# A nanobody against a Bacteroidota alpha/beta hydrolase

A protein surface that mixes greasy side chains with charges and polar backbone poses a double problem: a binder has to cover the nonpolar parts while compensating any polar group it strips of water. This site on an alpha/beta hydrolase from Bacteroidota is such a surface, built from an N-terminal strand, adjoining loops and helices near the C-terminus. The binder is a nanobody. All structures and binding outcomes here are computed, not measured.

The target sequence, which may be one domain of the enzyme: EQMIALAKMPFDFGDANISKITAPVLIISGDNDGLDKIELIKTYQLLGGAVAADLGAMPKSQLAIVPAQGHVTLMMQTATILNYLDSFLK

The starting nanobody: QVQLVESGGGLVQPGGSLRLSCAASGIGDNRYFMGWYRQAPGKQRELVARSLSDDSTEYADSVKGRFTISRDNDKSTVYLQMNSLKPEDTAVYYCNILIFDDDGFLLYVSWGQGTQVTVSS

In silico complex, binder last:
């Protein structure tokens, strides 16, 4: 089973619990959705992301910060969300 | 907990038809999308068809005109009618569900265990 969180969920889990997640996680956030982007990046790091992957393995978890989107407008971008999701679920 | 139960797979001859069903339980009052993916041996899983909450649908190019997705919202069930089946449609077919919270955030993705469809030449 794969977990998918749109930016809200990583903040609620705590660092220790996030570090225990072994399933791939896709995080999709609007760049102006009101969530702290520094904390979002830290969460992505705890999931094994934010590494230089060109000479190594690509992390299983993924992050998208979608430009020019608030919380509500991001939810209206169904095609964008599904495009990232379909690639992630392959 | 959300659970998905697929049924309807099997062995058919080329040109035959099958109807897949996927019933979801444990969704509660959340909004959801349901769809079908398939995975043939040695290949990546690919989208086959998806039903969106506004009655729009999406199909892979390779199945357009032959497959039809439909749903019964009262039973939280999605169907895939597969007509004019070809050997290249042979795969494990997975139902999935995307569940959203009241604010529209994606909460949860769940997969069924898969049902085998085999089209023998």
């Amino acid at each position: 089973e794969q977990m998918i969180a749109l930016a809200k969920m990583p903040f609620d889990f705590g660092d220790a619990n996030i570090s225990k997640i072994t399933a791939p996680v896709l995080i999709i956030s609007g760049d102006n959705d009101g969530l702290d982007k520094i904390e979002l990046i830290k969460t992505y790091q705890l999931l094994g992301g934010a590494v230089a992957a060109d000479l190594g393995a690509m992390p299983k978890s993924q992050l998208a910060i979608v430009p020019a989107q608030g919380h509500v407008t991001l939810m209206m971008q169904t095609a964008t969300i599904l495009n990232y999701l379909d690639s992630f679920l392959k | 907990q959300v659970q998905l139960v697929e049924s309807g797979g099997g062995l058919v001859q080329p040109g035959g038809s099958l109807r897949l069903s996927c019933a979801a339980s444990g969704i509660g009052d959340n909004r959801y999308f349901m769809g079908w993916y398939r995975q043939a041996p040695g290949k990546q899983r690919e989208l086959v068809a998806r039903s969106l909450s506004d009655d729009s649908t999406e199909y892979a190019d390779s199945v357009k005109g032959r497959f039809t997705i439909s749903r019964d919202n009262d039973k939280s069930t999605v169907y895939l009618q597969m007509n004019s089946l070809k050997p290249e449609d042979t795969a494990v077919y997975y139902c999935n569900i995307l569940i959203f919270d009241d604010d529209g955030f994606l909460l949860y993705v769940s997969w069924g265990q898969g049902t085998q469809v085999t089209v023998s030449s």

Residues are numbered sequentially along each chain, not by an antibody scheme. Each candidate is made from the working design, the best so far, and compared with it.

## CDR3 and the target's N-terminal strand

The F105G candidate ranks higher for predicted binding than the starting nanobody. The start has no reliably placed complex, whereas Gly105 in CDR3 forms a backbone hydrogen bond with the backbone of target Leu6. Glycine may give the loop the freedom to settle against the strand, though without a starting pose we cannot say that the phenylalanine clashes. This candidate becomes the working design.

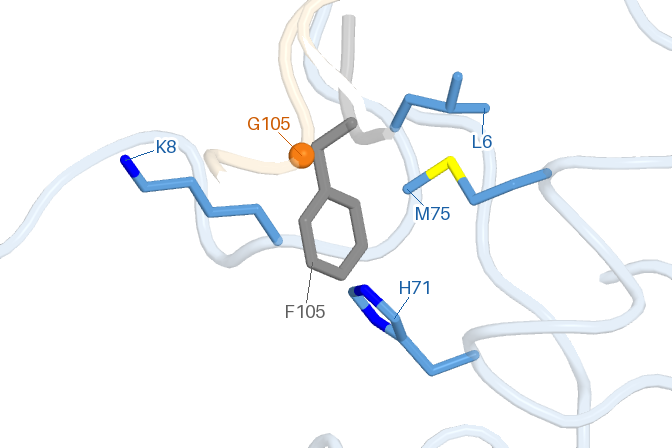
F105G, with the old side chain in gray, the new residue in orange, and target Leu6, Lys8, His71 and Met75 in blue. In every panel, a dashed line is a polar contact in that particular model; some don't hold up in repeat predictions, and the text doesn't count them.

Given V109L, the model expects diminished binding. Val109 in CDR3 rests against target Leu89, and with leucine the complex is no longer placed with confidence. Both residues are hydrophobic, so shape is the likelier issue: valine branches at the beta carbon and favors extended backbone, while leucine branches farther out. Valine stays.

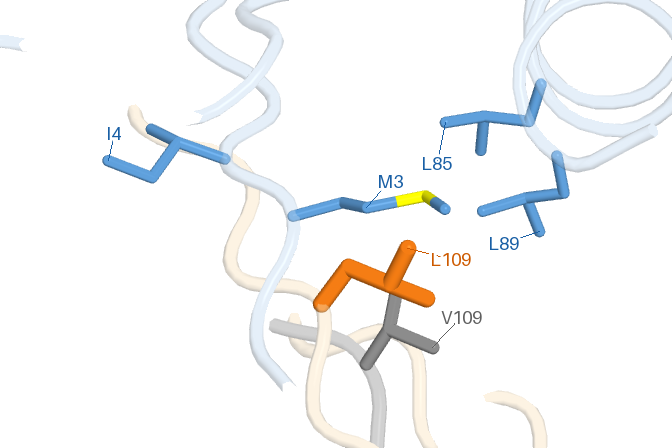
V109L beside target Met3, Ile4, Leu85 and Leu89.

## Residues facing the target's helices

With R50W/F100Y, the predicted association deteriorates sharply. In the working design, Arg50 of CDR2 lies against target Leu82 and forms a salt bridge with target Asp86, while Phe100 of CDR3 only grazes target Leu6 and Ile81. The candidate has no dependable pose and is dropped. Tryptophan cannot replace the charge pairing, a plausible cause, but the two mutations are not separated here.

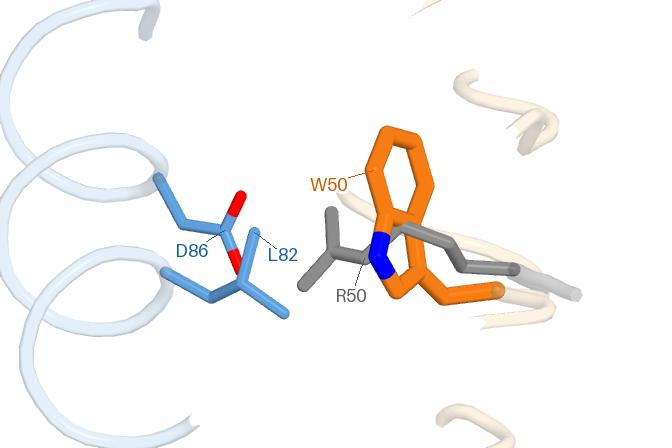
R50W, laid onto the earlier design's pose, with target Leu82 and Asp86.

Set against the working design, F33H/L98W ranks far lower for predicted binding. Phe33 in CDR1 contacts target Thr78 and Leu82, and Leu98 in CDR3 contacts target Leu85. After the mutations, no convincing arrangement emerges. Histidine brings polarity to a largely nonpolar patch and tryptophan needs much more room than leucine, so either or both could be responsible. Neither is kept.

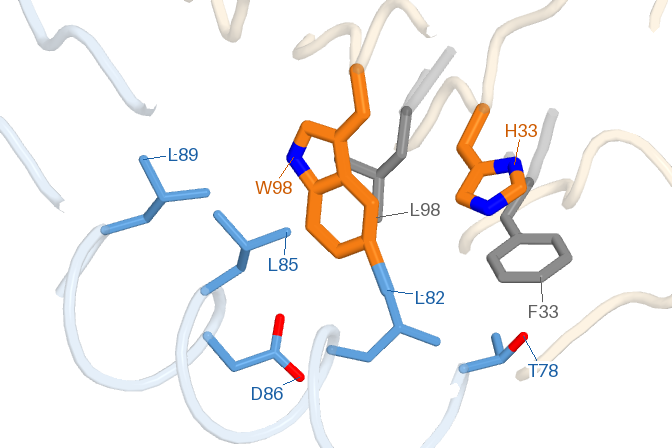
F33H/L98W near target Thr78, Leu82, Leu85, Asp86 and Leu89.

## CDR3 between strand and helices

For L107P, the model expects weaker binding. The binder's Leu107 touches both Ile4 on the target strand and Leu85 on the helix, while the proline candidate cannot be positioned reliably. Proline has no amide hydrogen and restricts the backbone, and both traits probably suit a segment running beside a strand poorly. The mutation is discarded.

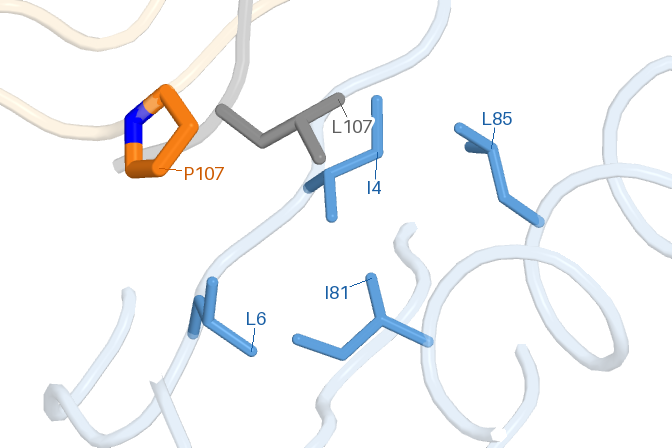
L107P, superimposed on the earlier design's pose, with target Ile4, Leu6, Ile81 and Leu85.

With D102I, the modelled association seems to deteriorate. Asp102 in CDR3 only brushes target Met75, yet isoleucine leaves the binding mode uncertain. So faint a contact does not explain the loss; perhaps the aspartate helps shape the loop or prefers its exposure to water. It is retained.

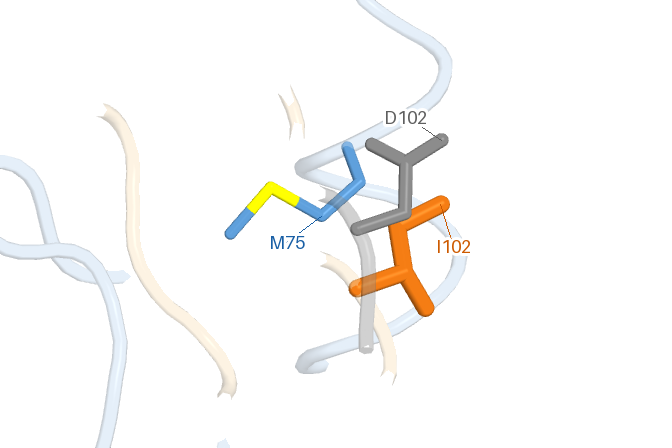
D102I next to target Met75.

Compared with the working design, L107G ranks far higher for predicted binding. The leucine's contacts with target Ile4 and Leu85 give way to a main-chain hydrogen bond between Gly107 and Ile4. Elsewhere, the binder's Tyr37, Arg45 and Leu98 gain contacts with target Leu89, Lys90 and Ile4, respectively, while its Phe33 loses touch with target Thr78. Removing the side chain probably lets the two backbones approach closely enough to pair, drawing the framework in as well. Gly107 joins Gly105 in the working design.

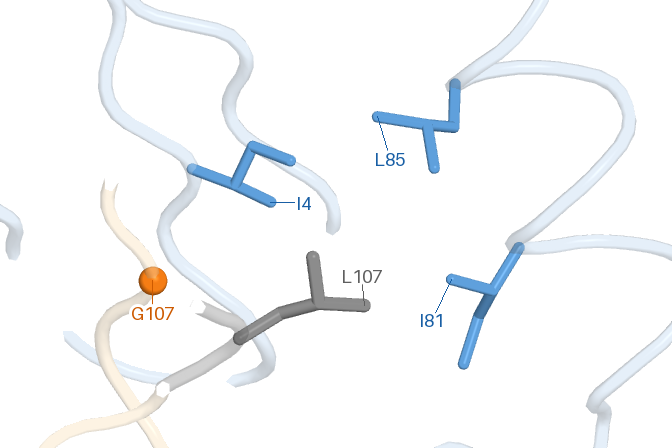
L107G with target Ile4, Ile81 and Leu85.

Given G105Y/V109I, the model expects improved binding. The binder's Tyr105 keeps the backbone bond to target Leu6, lays its ring against target Lys8, His71 and Met75, and hydrogen-bonds to that histidine. Its Ile109 preserves valine's backbone bond to target Gln2 and the contacts with Gln2 and Leu89, and now also reaches target Phe88.

Both mutations add contact without disturbing the backbone pairing, and isoleucine retains the beta branch that leucine lacks. Because they arrive together, neither can be given the credit alone. Both are carried forward.

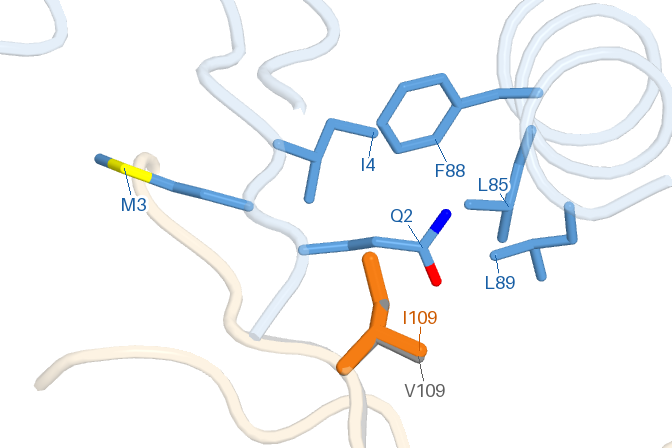
V109I among target Gln2, Met3, Ile4, Leu85, Phe88 and Leu89.

## Side chains along the paired strands

With I109Y, the predicted association deteriorates severely. The binder's Ile109 pairs with the backbone of target Gln2 and nestles against target Phe88 and Leu89, but tyrosine yields no trustworthy complex. A long, rigid ring with a polar tip probably cannot fit there without pushing the strands apart. Isoleucine stays.

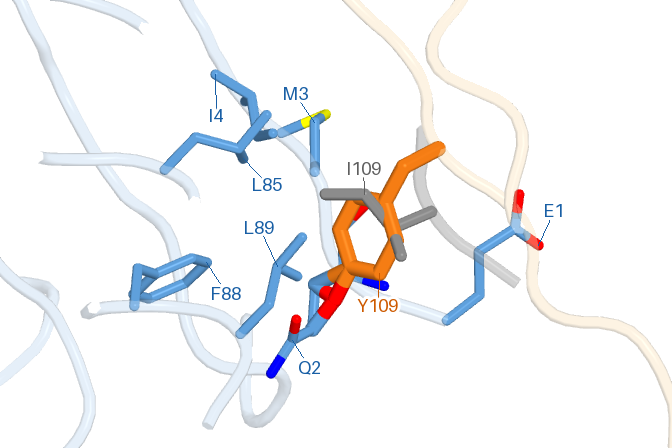
I109Y with target Gln2, Ile4, Leu85, Phe88, Leu89 and their neighbors.

Benchmarked against the working design, Y108R ranks about equally for predicted binding. Tyr108 in CDR3 leans on target Met3, whereas arginine contacts target Glu1, though without a salt bridge. The binder's Leu106 also loses Met3, and its Phe33 gains target Leu82. The exchanges appear to cancel, and Tyr108 remains.

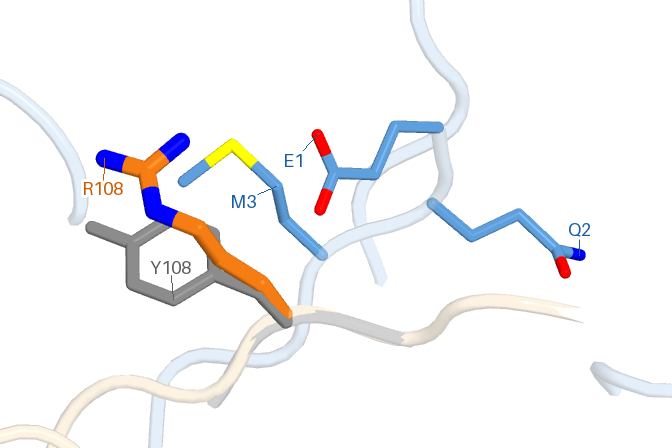
Y108R beside target Glu1, Gln2 and Met3.

For G107V, the model expects greatly diminished binding. The binder's Gly107 is hydrogen-bonded to the main chain of target Ile4, and with valine no credible pose is found. Valine normally suits a strand, so the likely trouble is lack of space, consistent with the gain on removing leucine here. Glycine is kept.

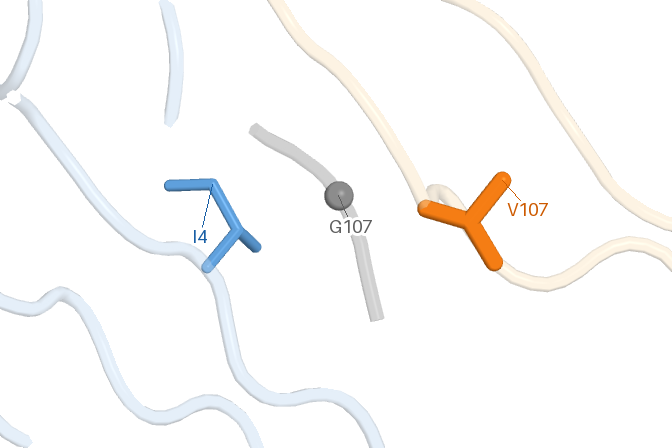
G107V opposite target Ile4.

With Y108K, the computed association seems to hold. The tyrosine's contact with target Met3 is replaced by glancing ones with target Glu1, Gln2 and Met3, and the binder's Leu106 again loses Met3. The aromatic ring appears dispensable, and a positive charge near Glu1 brings no evident benefit. The working design is unchanged.

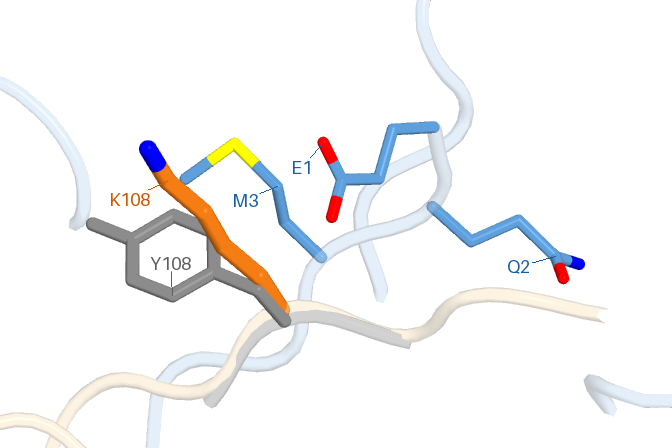
Y108K alongside target Glu1, Gln2 and Met3.

The Y108I candidate ranks roughly level with the working design for predicted binding. Isoleucine keeps the contact with target Met3 and adds target Glu1, while the binder's Leu106 slips off Met3. Side chains alternate faces along a strand, so position 108 probably points away from the crowded face occupied by 107 and 109. That would explain why aromatic, charged and aliphatic residues all serve. The mutation is not adopted.

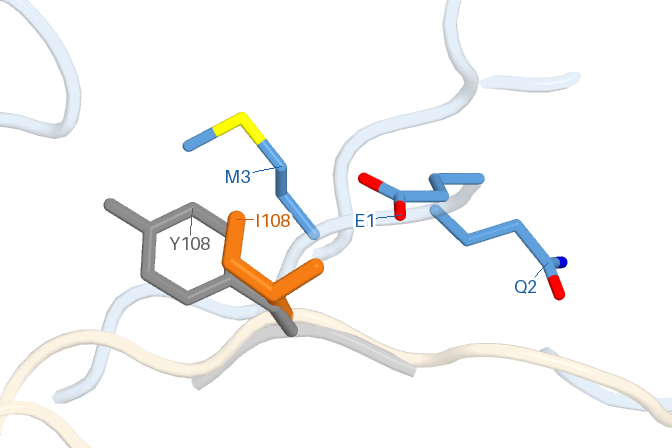
Y108I near target Glu1, Gln2 and Met3.

## Around the C-terminal helix

Given L98V, the model expects essentially unaltered binding. In this working design the binder's Leu98 only skims target Ile4 and Leu85, and valine does the same. The binder's Leu47 gains a contact with target Asp86, and its Leu106 loses target Met3. Shortening so lightly engaged a side chain seems to cost little, and Leu98 stays.

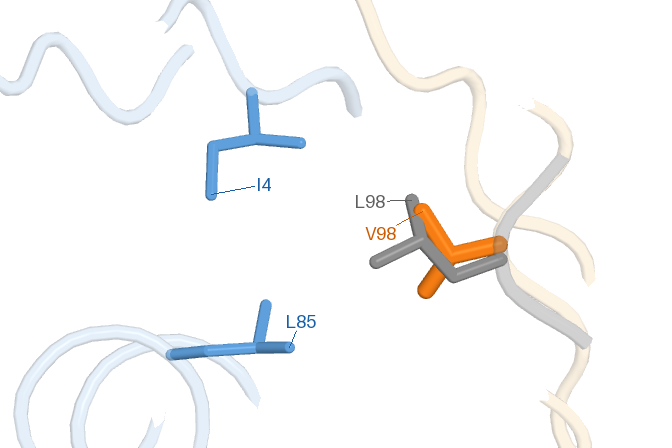
L98V with target Ile4 and Leu85.

With R50K, the predicted association falls off steeply. Lysine still lies against target Leu82 and hydrogen-bonds to its backbone, but the arginine's salt bridge to target Asp86 is gone. Framework Arg45 also loses its hydrogen bond to the backbone of target Leu89, and a gained contact between the binder's Phe100 and target Leu6 does not compensate. Positive charge alone appears insufficient. Arginine's reach and flat, forked guanidinium probably matter, a reading that also fits R50W/F100Y. Arg50 is retained.

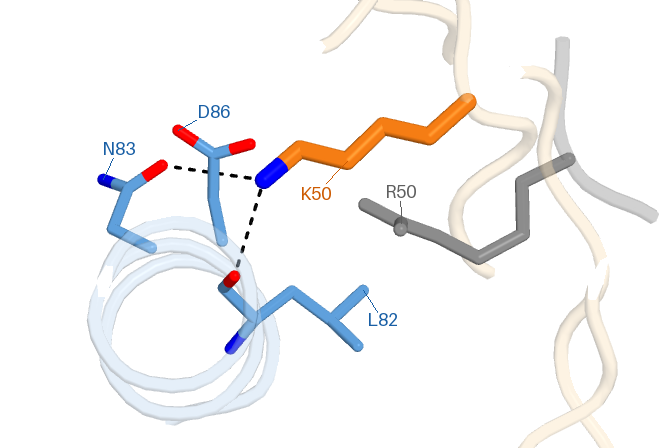
R50K beside target Leu82, Asn83 and Asp86.

## The flanks of the CDR3 strand

Set beside the working design, Y105F ranks about the same for predicted binding. Phenylalanine gives up the hydrogen bond to target His71 but keeps the backbone bond to target Leu6 and the contacts with Lys8, His71 and Met75. The binder's Phe33 also picks up target Leu82. The hydroxyl thus seems to add little, though Tyr105 stays.

Phenylalanine is also the starting residue, whose replacement by glycine helps in the original sequence. Its effect apparently depends on context, perhaps on whether Gly107 is present to let the loop seat.

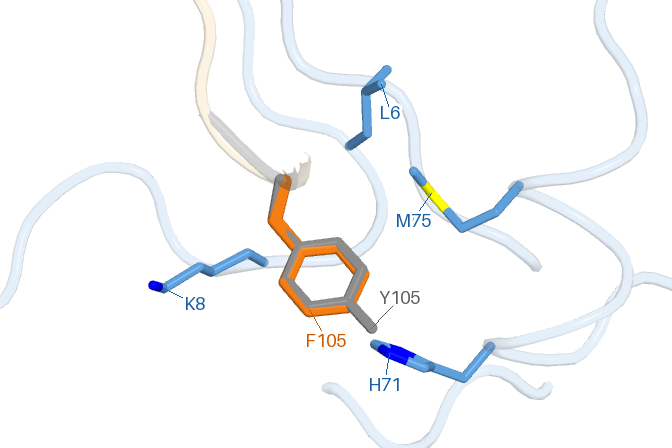
Y105F among target Leu6, Lys8, His71 and Met75.

For I109P, the model expects reduced binding. Proline still touches target Gln2 and Leu89 and trades target Phe88 for Ile4, but the backbone hydrogen bond to Gln2 disappears. The binder's Phe33, Leu47 and Leu98 gain contacts with target Leu82, Asp86 and Leu85, respectively, while its Leu106 loses target Met3. The added packing apparently cannot make up for the interrupted strand pairing, and isoleucine is kept.

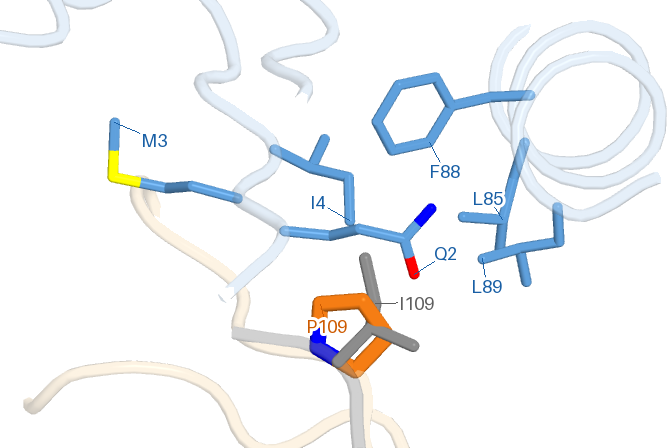
I109P with target Gln2, Met3, Ile4, Leu85, Phe88 and Leu89.

## The whole interface

The best design overall carries F105Y/L107G/V109I. It ranks far above the start for predicted binding, and its interface is modelled with moderate confidence.

Its sequence: QVQLVESGGGLVQPGGSLRLSCAASGIGDNRYFMGWYRQAPGKQRELVARSLSDDSTEYADSVKGRFTISRDNDKSTVYLQMNSLKPEDTAVYYCNILIFDDDGYLGYISWGQGTQVTVSS

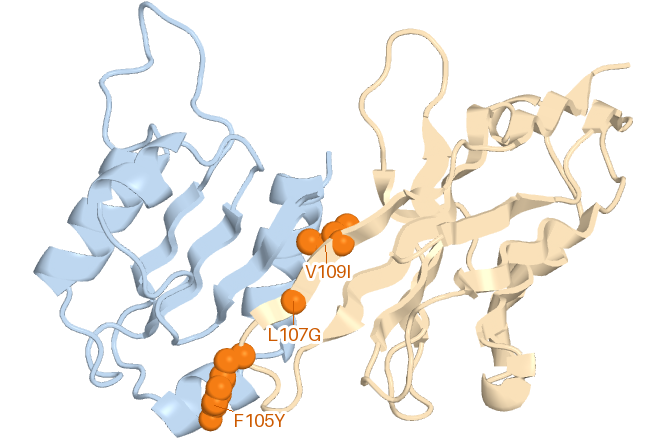
The final complex, with the target in pale blue, the binder in pale orange and the side chains that differ from the start as orange spheres.

The predictions favor a CDR3 that pairs with the target's N-terminal strand, with binder positions 105, 107 and 109 bonded backbone to backbone with target Leu6, Ile4 and Gln2. Among the residues tried, they prefer glycine at 107 and a beta-branched aliphatic side chain at 109, where isoleucine reaches target Phe88 and Leu89. In that setting, tyrosine or phenylalanine at 105 covers target Lys8, His71 and Met75, while position 108 tolerates varied chemistry.

On the helix, they favor arginine at binder position 50, paired with target Asp86. Framework Tyr37, Arg45 and Trp111 gather around target Leu89, binder Leu52 meets target Leu82, and binder Asp103 forms a salt bridge with target Lys8, although no mutation tests these residues.

The predictions argue against leucine or valine at 107, proline at 107 or 109, leucine or tyrosine at 109, isoleucine at 102, the F33H/L98W and R50W/F100Y pairs, and even the conservative exchange of Arg50 for lysine.